# Reviewing a nanobody interface on an archaeal macro domain

## The site and the starting design

The target is a macro domain-containing protein from Archaea, and the binder is a nanobody (VHH). The site is a chemical mixture. Greasy side chains from a helix and neighboring strands form a nonpolar patch, while acidic, basic and small polar residues surround it. A binder has to cover the patch without bringing in bulk that will not fit or charge that goes unanswered.

Both the structures and the binding verdicts in this review are computed, the verdicts resting on how favorable each modelled interface looked; nothing was measured in a laboratory.

Target sequence: MGDVLVERLSPSVDVDSIIIPINSTGHILIPDFYRYLDKSIKDLLTTFIESFRGELPAGYILEIKGLKSLKARAIYYVTISKEVNPTTYNIDDLRLYYRNTIRRARGSGMHSIALAPPFTNSKSALESIIRALIKEVRPHVDFFDKVYLLYYSALVRDLIMSNLELLKPL

Starting binder sequence: QVQLQESGGGLVQAGGSLRLSCAGSGRSLSLYPIAWFRQAPGKEREFVSSIASNIDATVYRDSVKGRFTIARDNAANAVYLQMNSLKPEDTAVYYCAAYDASLKKFYWGQGTQVTVSS

This is the structural model for those sequences.
């Protein structure tokens, strides 16, 4: 696990891009991430969604650069659900959306990324999500200088830690 | 109410550059996210780029990333769109708009024509 790091989500995460899941109307699917954003960033996201008549297509990737209150140089918002508070996710779709977002970051010349699993109340769904994200990171670990797997709760941290073997070479 | 006036459009050969200006009056543009949209004949108005209120955070439509740059000049009460490496598909009327989040509404300028010849 050379350059894959497990860290608490915070404004101090120092990466080229932080990947943040949203729903189609711009609800951030990570607990507490909204609190780290200044009003100007929140309004910019809202402004963009209104340009799509209030709804983004599934899998849409929105890049915001020029952040002030975060150490990350960019946010990559990825649209993963139509629901405001999804209980479960289609794992194949989730993998595709994160895969495309990681590829976008790589193709944009980024050498460090951070990602967190979308929130759910279901522990079994959360573990499936975490395993899916680790599998999508695995092909890219030698490209990036650093990859952060972010947690926002002890449950998320423990599930990430217990599934790190998925990063082993095939 | 904030009022917006675009300028700087014109005719340019493919590969050329133009700089559009969005001048604000009535209110400071720093109070709003400012967006550029464009509309080609017979097509829906589409998002091009936006800049956050009061800071330099930006968003770009994928097809213009690396070619277009949006910037804010609060002293001039203006927002600019620098358009480089122009292509015929960039031909459109370009509008700037200020977004009022409390009303969920854009205030629109009149537009400026950009024509890119092949």
């Amino acid at each position: 696990m050379g350059d894959v790091l497990v860290e608490r989500l915070s404004p101090s995460v120092d990466v080229d891009s932080i990947i943040i899941p949203i729903n189609s109307t711009g609800h951030i699917l990570i607990p507490d991430f909204y609190r780290y954003l200044d009003k100007s960033i929140k309004d910019l996201l809202t402004t963009f969604i209104e340009s799509f008549r209030g709804e983004l297509p599934a899998g849409y990737i929105l890049e915001i650069k020029g952040l002030k209150s975060l150490k990350a140089r960019a946010i990559y918002y990825v649209t993963i659900s139509k629901e405001v508070n999804p209980t479960t996710y289609n794992i194949d779709d989730l993998r595709l959306y994160y895969r495309n977002t990681i590829r976008r970051a790589r193709g944009s010349g980024m050498h460090s990324i951070a990602l967190a699993p979308p929130f759910t109340n279901s522990k079994s769904a959360l573990e499936s999500i975490i395993r899916a994200l680790i599998k999508e990171v695995r092909p890219h670990v030698d490209f990036f200088d650093k990859v952060y797997l972010l947690y926002y709760s002890a449950l998320v941290r423990d599930l990430i830690m217990s599934n790190l073997e998925l990063l082993k070479p095939l | 109410q904030v009022q917006l006036q675009e300028s700087g459009g014109g005719l340019v050969q493919a590969g050329g550059s133009l700089r559009l200006s969005c001048a604000g009056s009535g209110r400071s543009l720093s109070l709003y996210p400012i967006a550029w949209f464009r509309q080609a004949p017979g097509k829906e108005r589409e998002f091009v780029s936006s800049i956050a209120s009061n800071i330099d955070a930006t968003v770009y439509r994928d097809s213009v990333k690396g070619r277009f740059t949006i910037a804010r000049d609060n002293a001039a009460n203006a927002v600019y769109l620098q358009m480089n490496s122009l292509k015929p598909e960039d031909t459109a009327v370009y509008y700037c708009a200020a977004y009022d989040a409390s009303l969920k509404k854009f205030y629109w300028g009149q537009g400026t024509q950009v024509t890119v010849s092949s």

Numbering runs sequentially along each chain and does not follow an antibody scheme.

On the target, L44, F48, L62 and I64 make up the nonpolar patch. S40, D43 and T47 lie along the helical side, and K65 belongs to a strand at the edge. In the starting model, binder V59 covered the patch, and binder A52 sat against target S40 and L44. Binder P33, Y99 and F106 gathered around target T47. Two framework salt bridges, binder E44 to target R53 and binder K65 to target E63, helped hold the periphery. This design was the first template.

## CDR2 over target S40 and L44

The first variant carried A to P at position 52, in CDR2. The original alanine packed its small side chain against target S40 and L44. With this mutation, the binder was expected to bind far less tightly, so the template stayed as it was. The model was too uncertain to show where P52 would sit. A plausible reason is that proline, with its rigid ring, suited this close-packed spot less well than alanine.

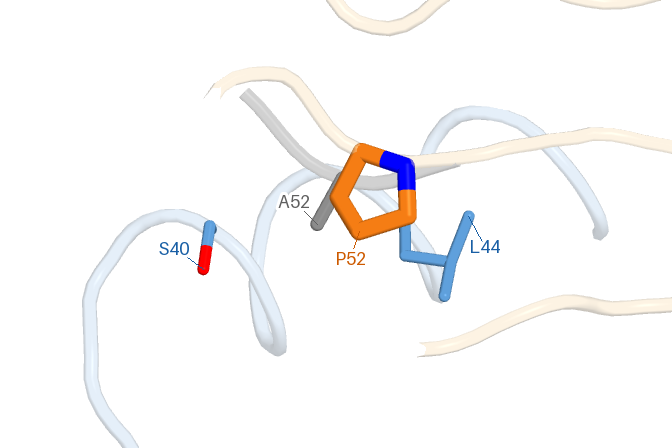
Close-up of A52P, with the old side chain in gray, the new one in orange and target residues S40 and L44 in blue. Only one of the repeated predictions is pictured each time, with dashes for its possible hydrogen bonds; only those that persist from model to model count as bonds in the text.

The next variant changed I to V at position 51, also in CDR2. I51 made only slight contact with target L44. Predicted binding of the target after this mutation remained comparable, and the template was kept. V51 still lightly touched L44. Elsewhere, binder N54 gained a hydrogen bond to target S40 and binder I55 reached target K68, while the hydrogen bond from the S53 backbone to S40 disappeared. The two side chains are both nonpolar and close in size, which probably explains the small effect.

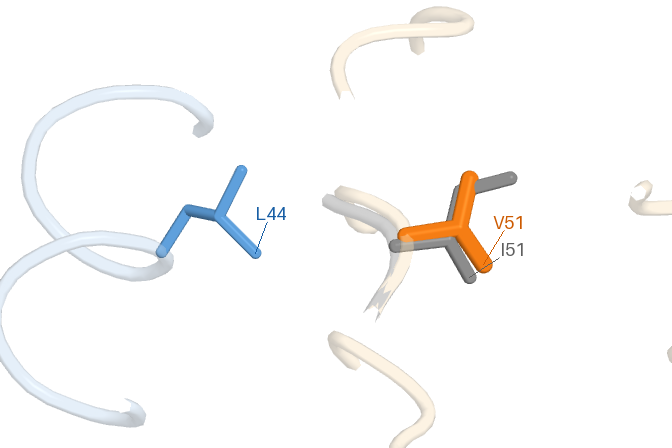
Close-up of I51V beside target residue L44.

## CDR1 and CDR3 around target T47

One variant combined two mutations: P to R at position 33 in CDR1, and I to A at position 55 in CDR2. P33 packed on target D43 and T47, while I55 packed on target S40 and I41. The pair strongly disfavored binding to the target in the prediction, and neither mutation was carried forward. No dependable contacts could be read for either new residue. Arginine may have brought too much bulk and charge to position 33, even with the acidic D43 nearby, but the pairing leaves each mutation's share unknown.

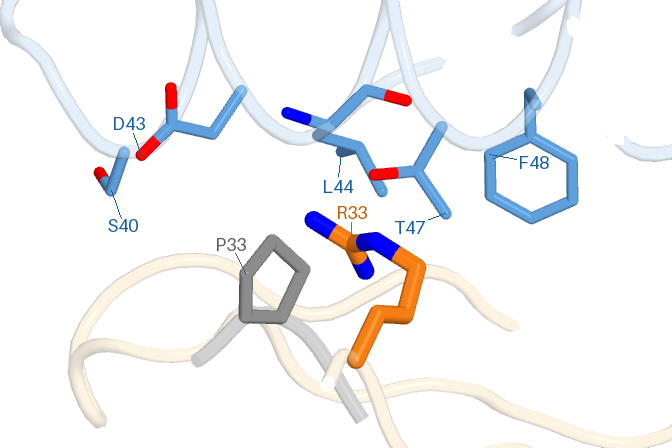
Close-up of P33R with target residues S40, D43, L44, T47 and F48.

Attention then moved to CDR3, with Y to K at position 99. The tyrosine had packed against target T46, T47 and E50. My read on this mutation is a probable loss in affinity, again only as a prediction, and the template did not change. The placement of K99 was not reliable enough to interpret. Lysine could in principle be attracted to the acidic E50, but it gives up the aromatic ring, and that is the likelier source of the loss.

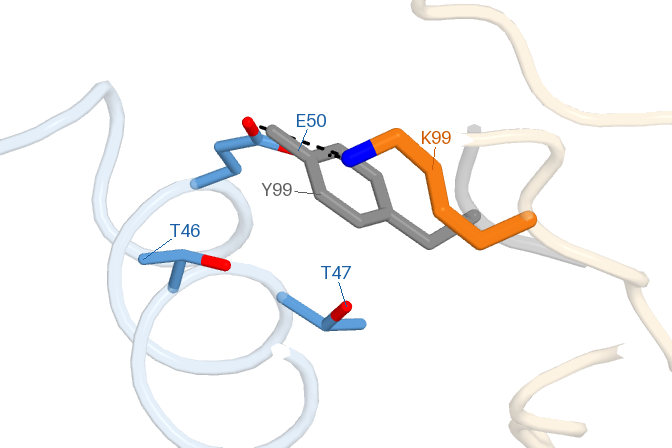
Close-up of Y99K with target residues T46, T47 and E50.

## CDR2 from the helix to target K65

The following variant placed R instead of S at position 50, in CDR2. S50 was a small residue making marginal contact with target L44. Relative to the template, this mutation seemed to disfavor complex formation strongly in the model, and it was dropped. R50 had no trustworthy position. The likely problem is a long, charged side chain introduced beside a nonpolar leucine, where a small one had been.

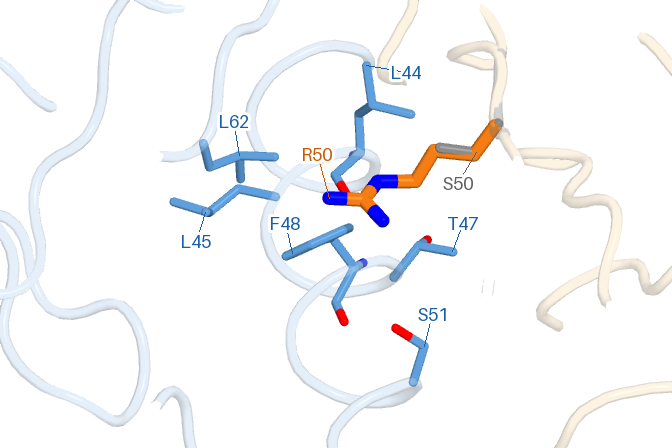
Close-up of S50R, laid onto the earlier design's pose, with target residues L44, L45, T47, F48, S51 and L62.

Farther along CDR2, T was changed to K at position 58. T58 paired with target K65 through a hydrogen bond between the two backbones. With this mutation, the binder was expected to bind less tightly, and the template was retained. The backbone hydrogen bond survived, and binder I55 gained contact with target K68, so lost contacts do not account for the result. One likely factor is charge: the new lysine put a second positive side chain near the target's own K65.

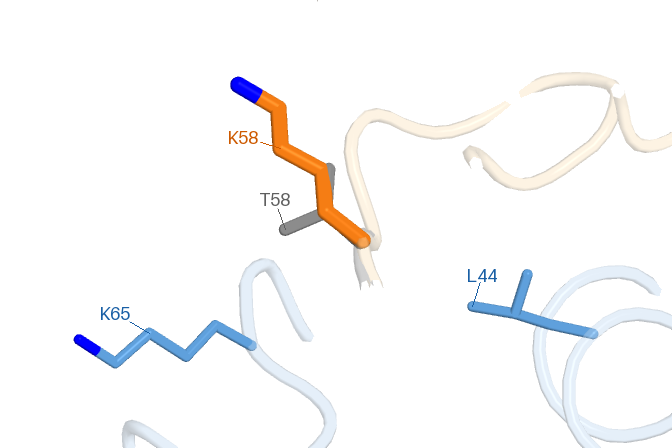
Close-up of T58K with target residues L44 and K65.

## CDR1 and CDR3 beside the helix

Position 33 was tested with a different residue, P to L. As before, the proline packed on target D43 and T47. Predicted binding of the target after this mutation improved, and P33L was carried into the template. L33 kept both contacts and added target L44. Binder I55 also reached target K68. There were costs: binder F37 no longer packed on target S51, and binder Y99 kept T47 but let go of T46 and E50. A larger, flexible nonpolar side chain reaching L44 probably helped.

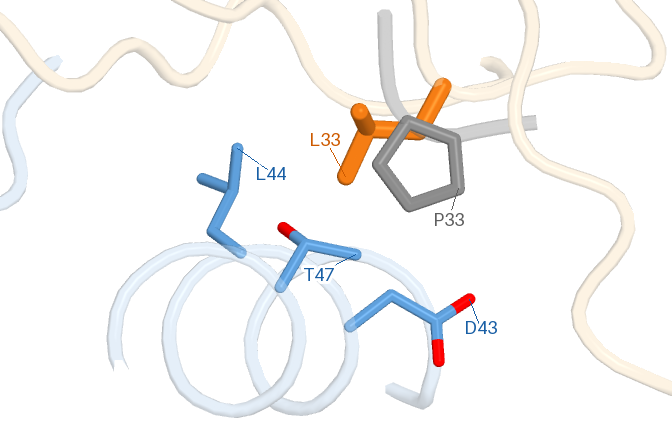
Close-up of P33L with target residues D43, L44 and T47.

The next variant, built on that template, paired L to S at position 31 in CDR1 with F to Y at position 106 in CDR3. L31 had no lasting contact with the target, while F106 packed on target T47. Together the two mutations favored binding in the prediction, and both joined the template. S31 still made no stable contact, and Y106 touched T47 more lightly than the phenylalanine had. The contacts therefore do not explain the gain. Both changes add a hydroxyl group, but nothing here separates their contributions.

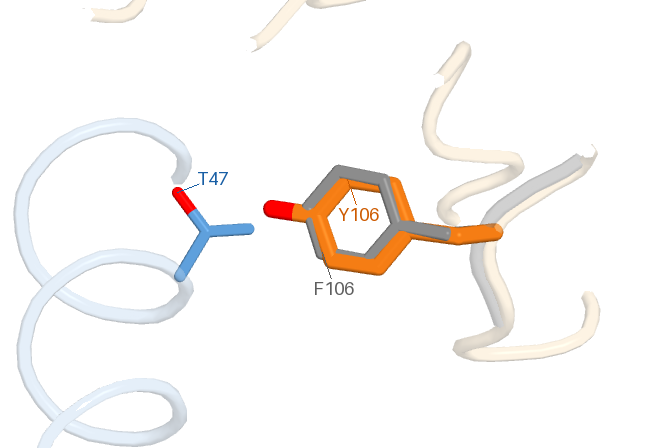
Close-up of F106Y beside target residue T47.

## CDR2 positions 50, 52 and 55

Position 52 was revisited with A to F. The alanine still packed on target S40 and L44. My read on this mutation is a probable loss in affinity, and a large one by the model's reckoning, so the template stood. The model could not place F52 with confidence. Phenylalanine is nonpolar, as the leucine beside it would seem to welcome, so the likelier difficulty is its size.

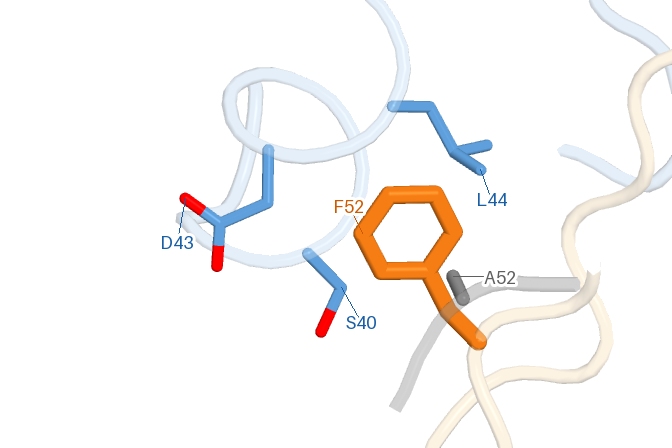
Close-up of A52F, laid onto the earlier design's pose, with target residues S40, D43 and L44.

Position 55 was then changed alone, from I to G. I55 packed on target S40 and I41. Relative to the template, this mutation seemed to favor complex formation in the prediction, and I55G was carried forward. G55 made no steady contact with the target, and the hydrogen bond from the binder S53 backbone to target S40 was lost as well. Nothing in the visible contacts accounts for the improvement. Relief of crowding or strain is possible, but unproven.

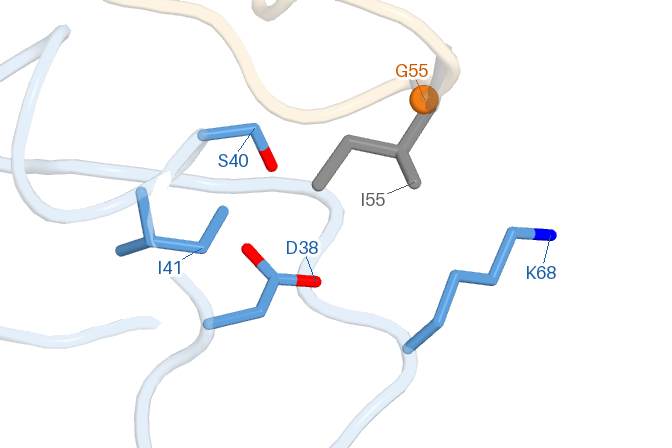
Close-up of I55G with target residues D38, S40, I41 and K68.

Another pair followed: S to R at position 50 and A to V at position 52. S50 lightly touched target L44, and A52 packed on S40 and L44. With these mutations, the binder was expected to bind far less tightly, and neither was kept. Neither new side chain could be placed reliably. R50 brings the same size and charge that accompanied a large predicted loss when tested alone, so it may be enough to explain this one. How much V52 added cannot be told.

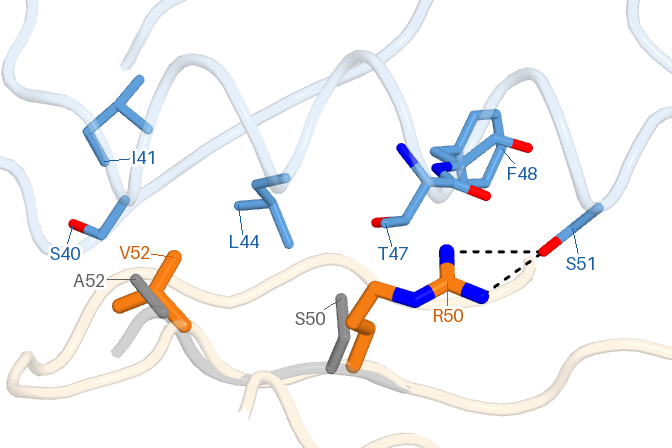
Close-up of S50R and A52V with target residues S40, I41, L44, T47, F48 and S51.

## The edges of CDR2 and CDR3

Two alanines were changed to histidine together, at position 57 in CDR2 and position 101 in CDR3. A57 lightly touched target I41, L44, I64, K65, G66 and L67, while A101 lay close to target K39 and D43. Predicted binding of the target after this double mutation deteriorated sharply, and the template was unchanged. The model gave no reliable view of either histidine. Exchanging small side chains for larger polar rings may have disturbed the fit, though the blame cannot be divided between the two positions.

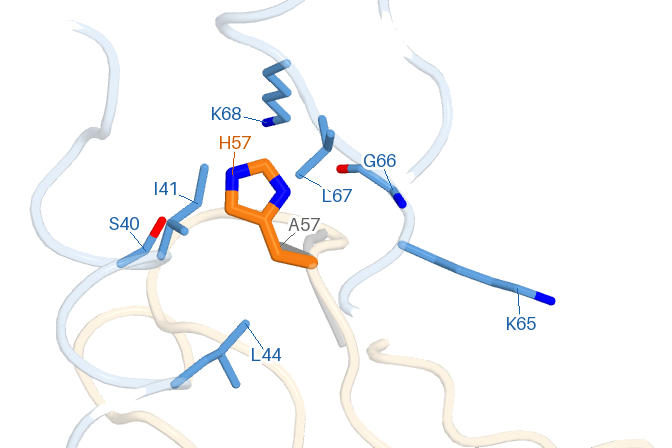
Close-up of A57H with target residues S40, I41, L44, K65, G66, L67 and K68.

CDR3 was then given Y to W at position 99 together with K to R at position 105. Y99 packed on target T47, and K105 had no lasting target contact. The pair had a neutral influence on predicted binding, and the template was kept. W99 still packed on T47, and R105 remained free of stable contacts. Each swap preserved the general character of its residue, aromatic in one case and positively charged in the other, which probably explains the lack of change.

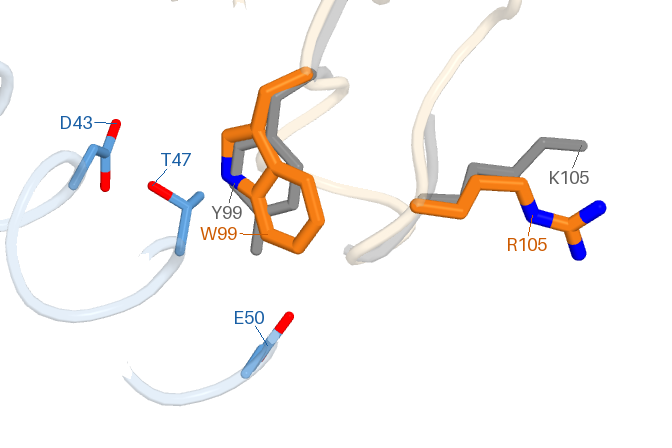
Close-up of Y99W and K105R with target residues D43, T47 and E50.

## CDR2 beside target L44

The next variant joined S to G at position 50 with A to M at position 52. S50 touched target L44 lightly, and A52 packed on S40 and L44. My read on the pair is a probable loss in affinity, predicted to be large, and the template was retained. M52 actually packed on more of the target, adding I41 and L67, and binder N54 formed a hydrogen bond to target D38. In exchange, binder L33 and Y99 lost their packing on T47, and binder F47 shifted from S51 to T47. The longer methionine may have pushed the rest of the interface out of place, though S50G could have contributed.

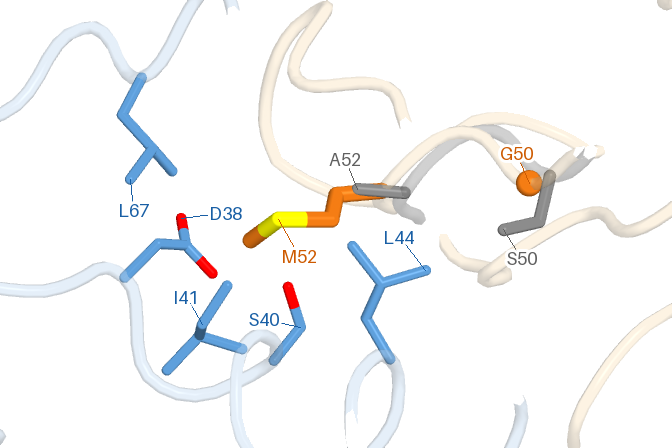
Close-up of A52M and S50G with target residues D38, S40, I41, L44 and L67.

A to F at position 52 was also tried on the newer template, which had glycine at position 55. A52 still packed on target S40 and L44. Relative to this template, the mutation seemed to disfavor complex formation strongly in the prediction, and it was not adopted. F52 again had no dependable placement. Removing the isoleucine side chain at position 55 evidently did not make the larger ring acceptable, which fits a limit on size at position 52.

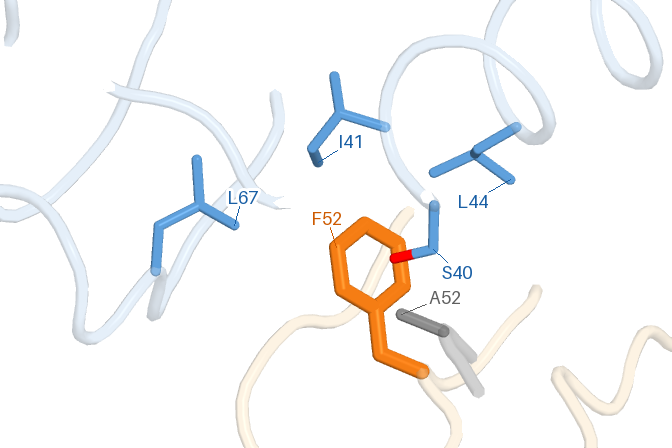
Close-up of A52F with target residues S40, I41, L44 and L67.

The best design overall was therefore the template carrying L31S, P33L, I55G and F106Y. It was predicted to bind far better than the starting design, and its modelled interface was confident.

Final binder sequence: QVQLQESGGGLVQAGGSLRLSCAGSGRSLSSYLIAWFRQAPGKEREFVSSIASNGDATVYRDSVKGRFTIARDNAANAVYLQMNSLKPEDTAVYYCAAYDASLKKYYWGQGTQVTVSS

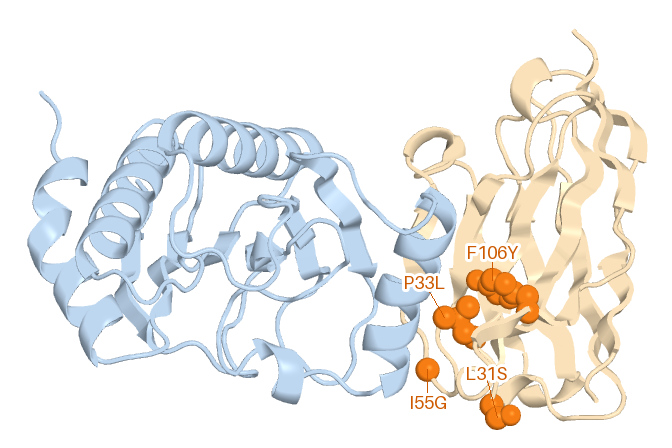
The whole final complex, with the target in pale blue, the binder in pale orange and the side chains that differ from the start shown as orange spheres.

## What this target wants from a binder

The predictions favor a compact nonpolar center. Binder V59 covers target L44, F48, L62 and I64, and binder L33 adds contact with D43, L44 and T47. Leucine did better than proline at position 33; arginine fared badly there, but only alongside I55A.

Position 52 calls for alanine. Proline and phenylalanine were each predicted to cause large losses on their own, and valine and methionine appeared only in pairs that also failed. The methionine pair shows that more contact at one position need not mean better predicted binding overall. Position 50 is best left small and uncharged: arginine alone was strongly unfavorable, while glycine was never tested by itself.

Position 99 favors an aromatic residue against target T47. Lysine was predicted to weaken binding, while tryptophan, tested with K105R, made no real difference. At position 58, threonine is preferred over lysine near target K65, even though the backbone hydrogen bond tolerates either. The salt bridges from binder E44 to target R53 and from binder K65 to target E63 persist in the final model and are sensible to keep, although neither was tested by mutation.

Some lessons remain open. Glycine at position 55 was favorable on its own for reasons the contacts do not reveal. L31S and F106Y helped as a pair, so neither can claim the gain. Histidines at positions 57 and 101 are best avoided together; which one does the harm is unknown. Overall, the predictions favor filling the nonpolar patch from positions 33 and 59, keeping positions 50 and 52 small, and avoiding added positive charge at positions 50 and 58.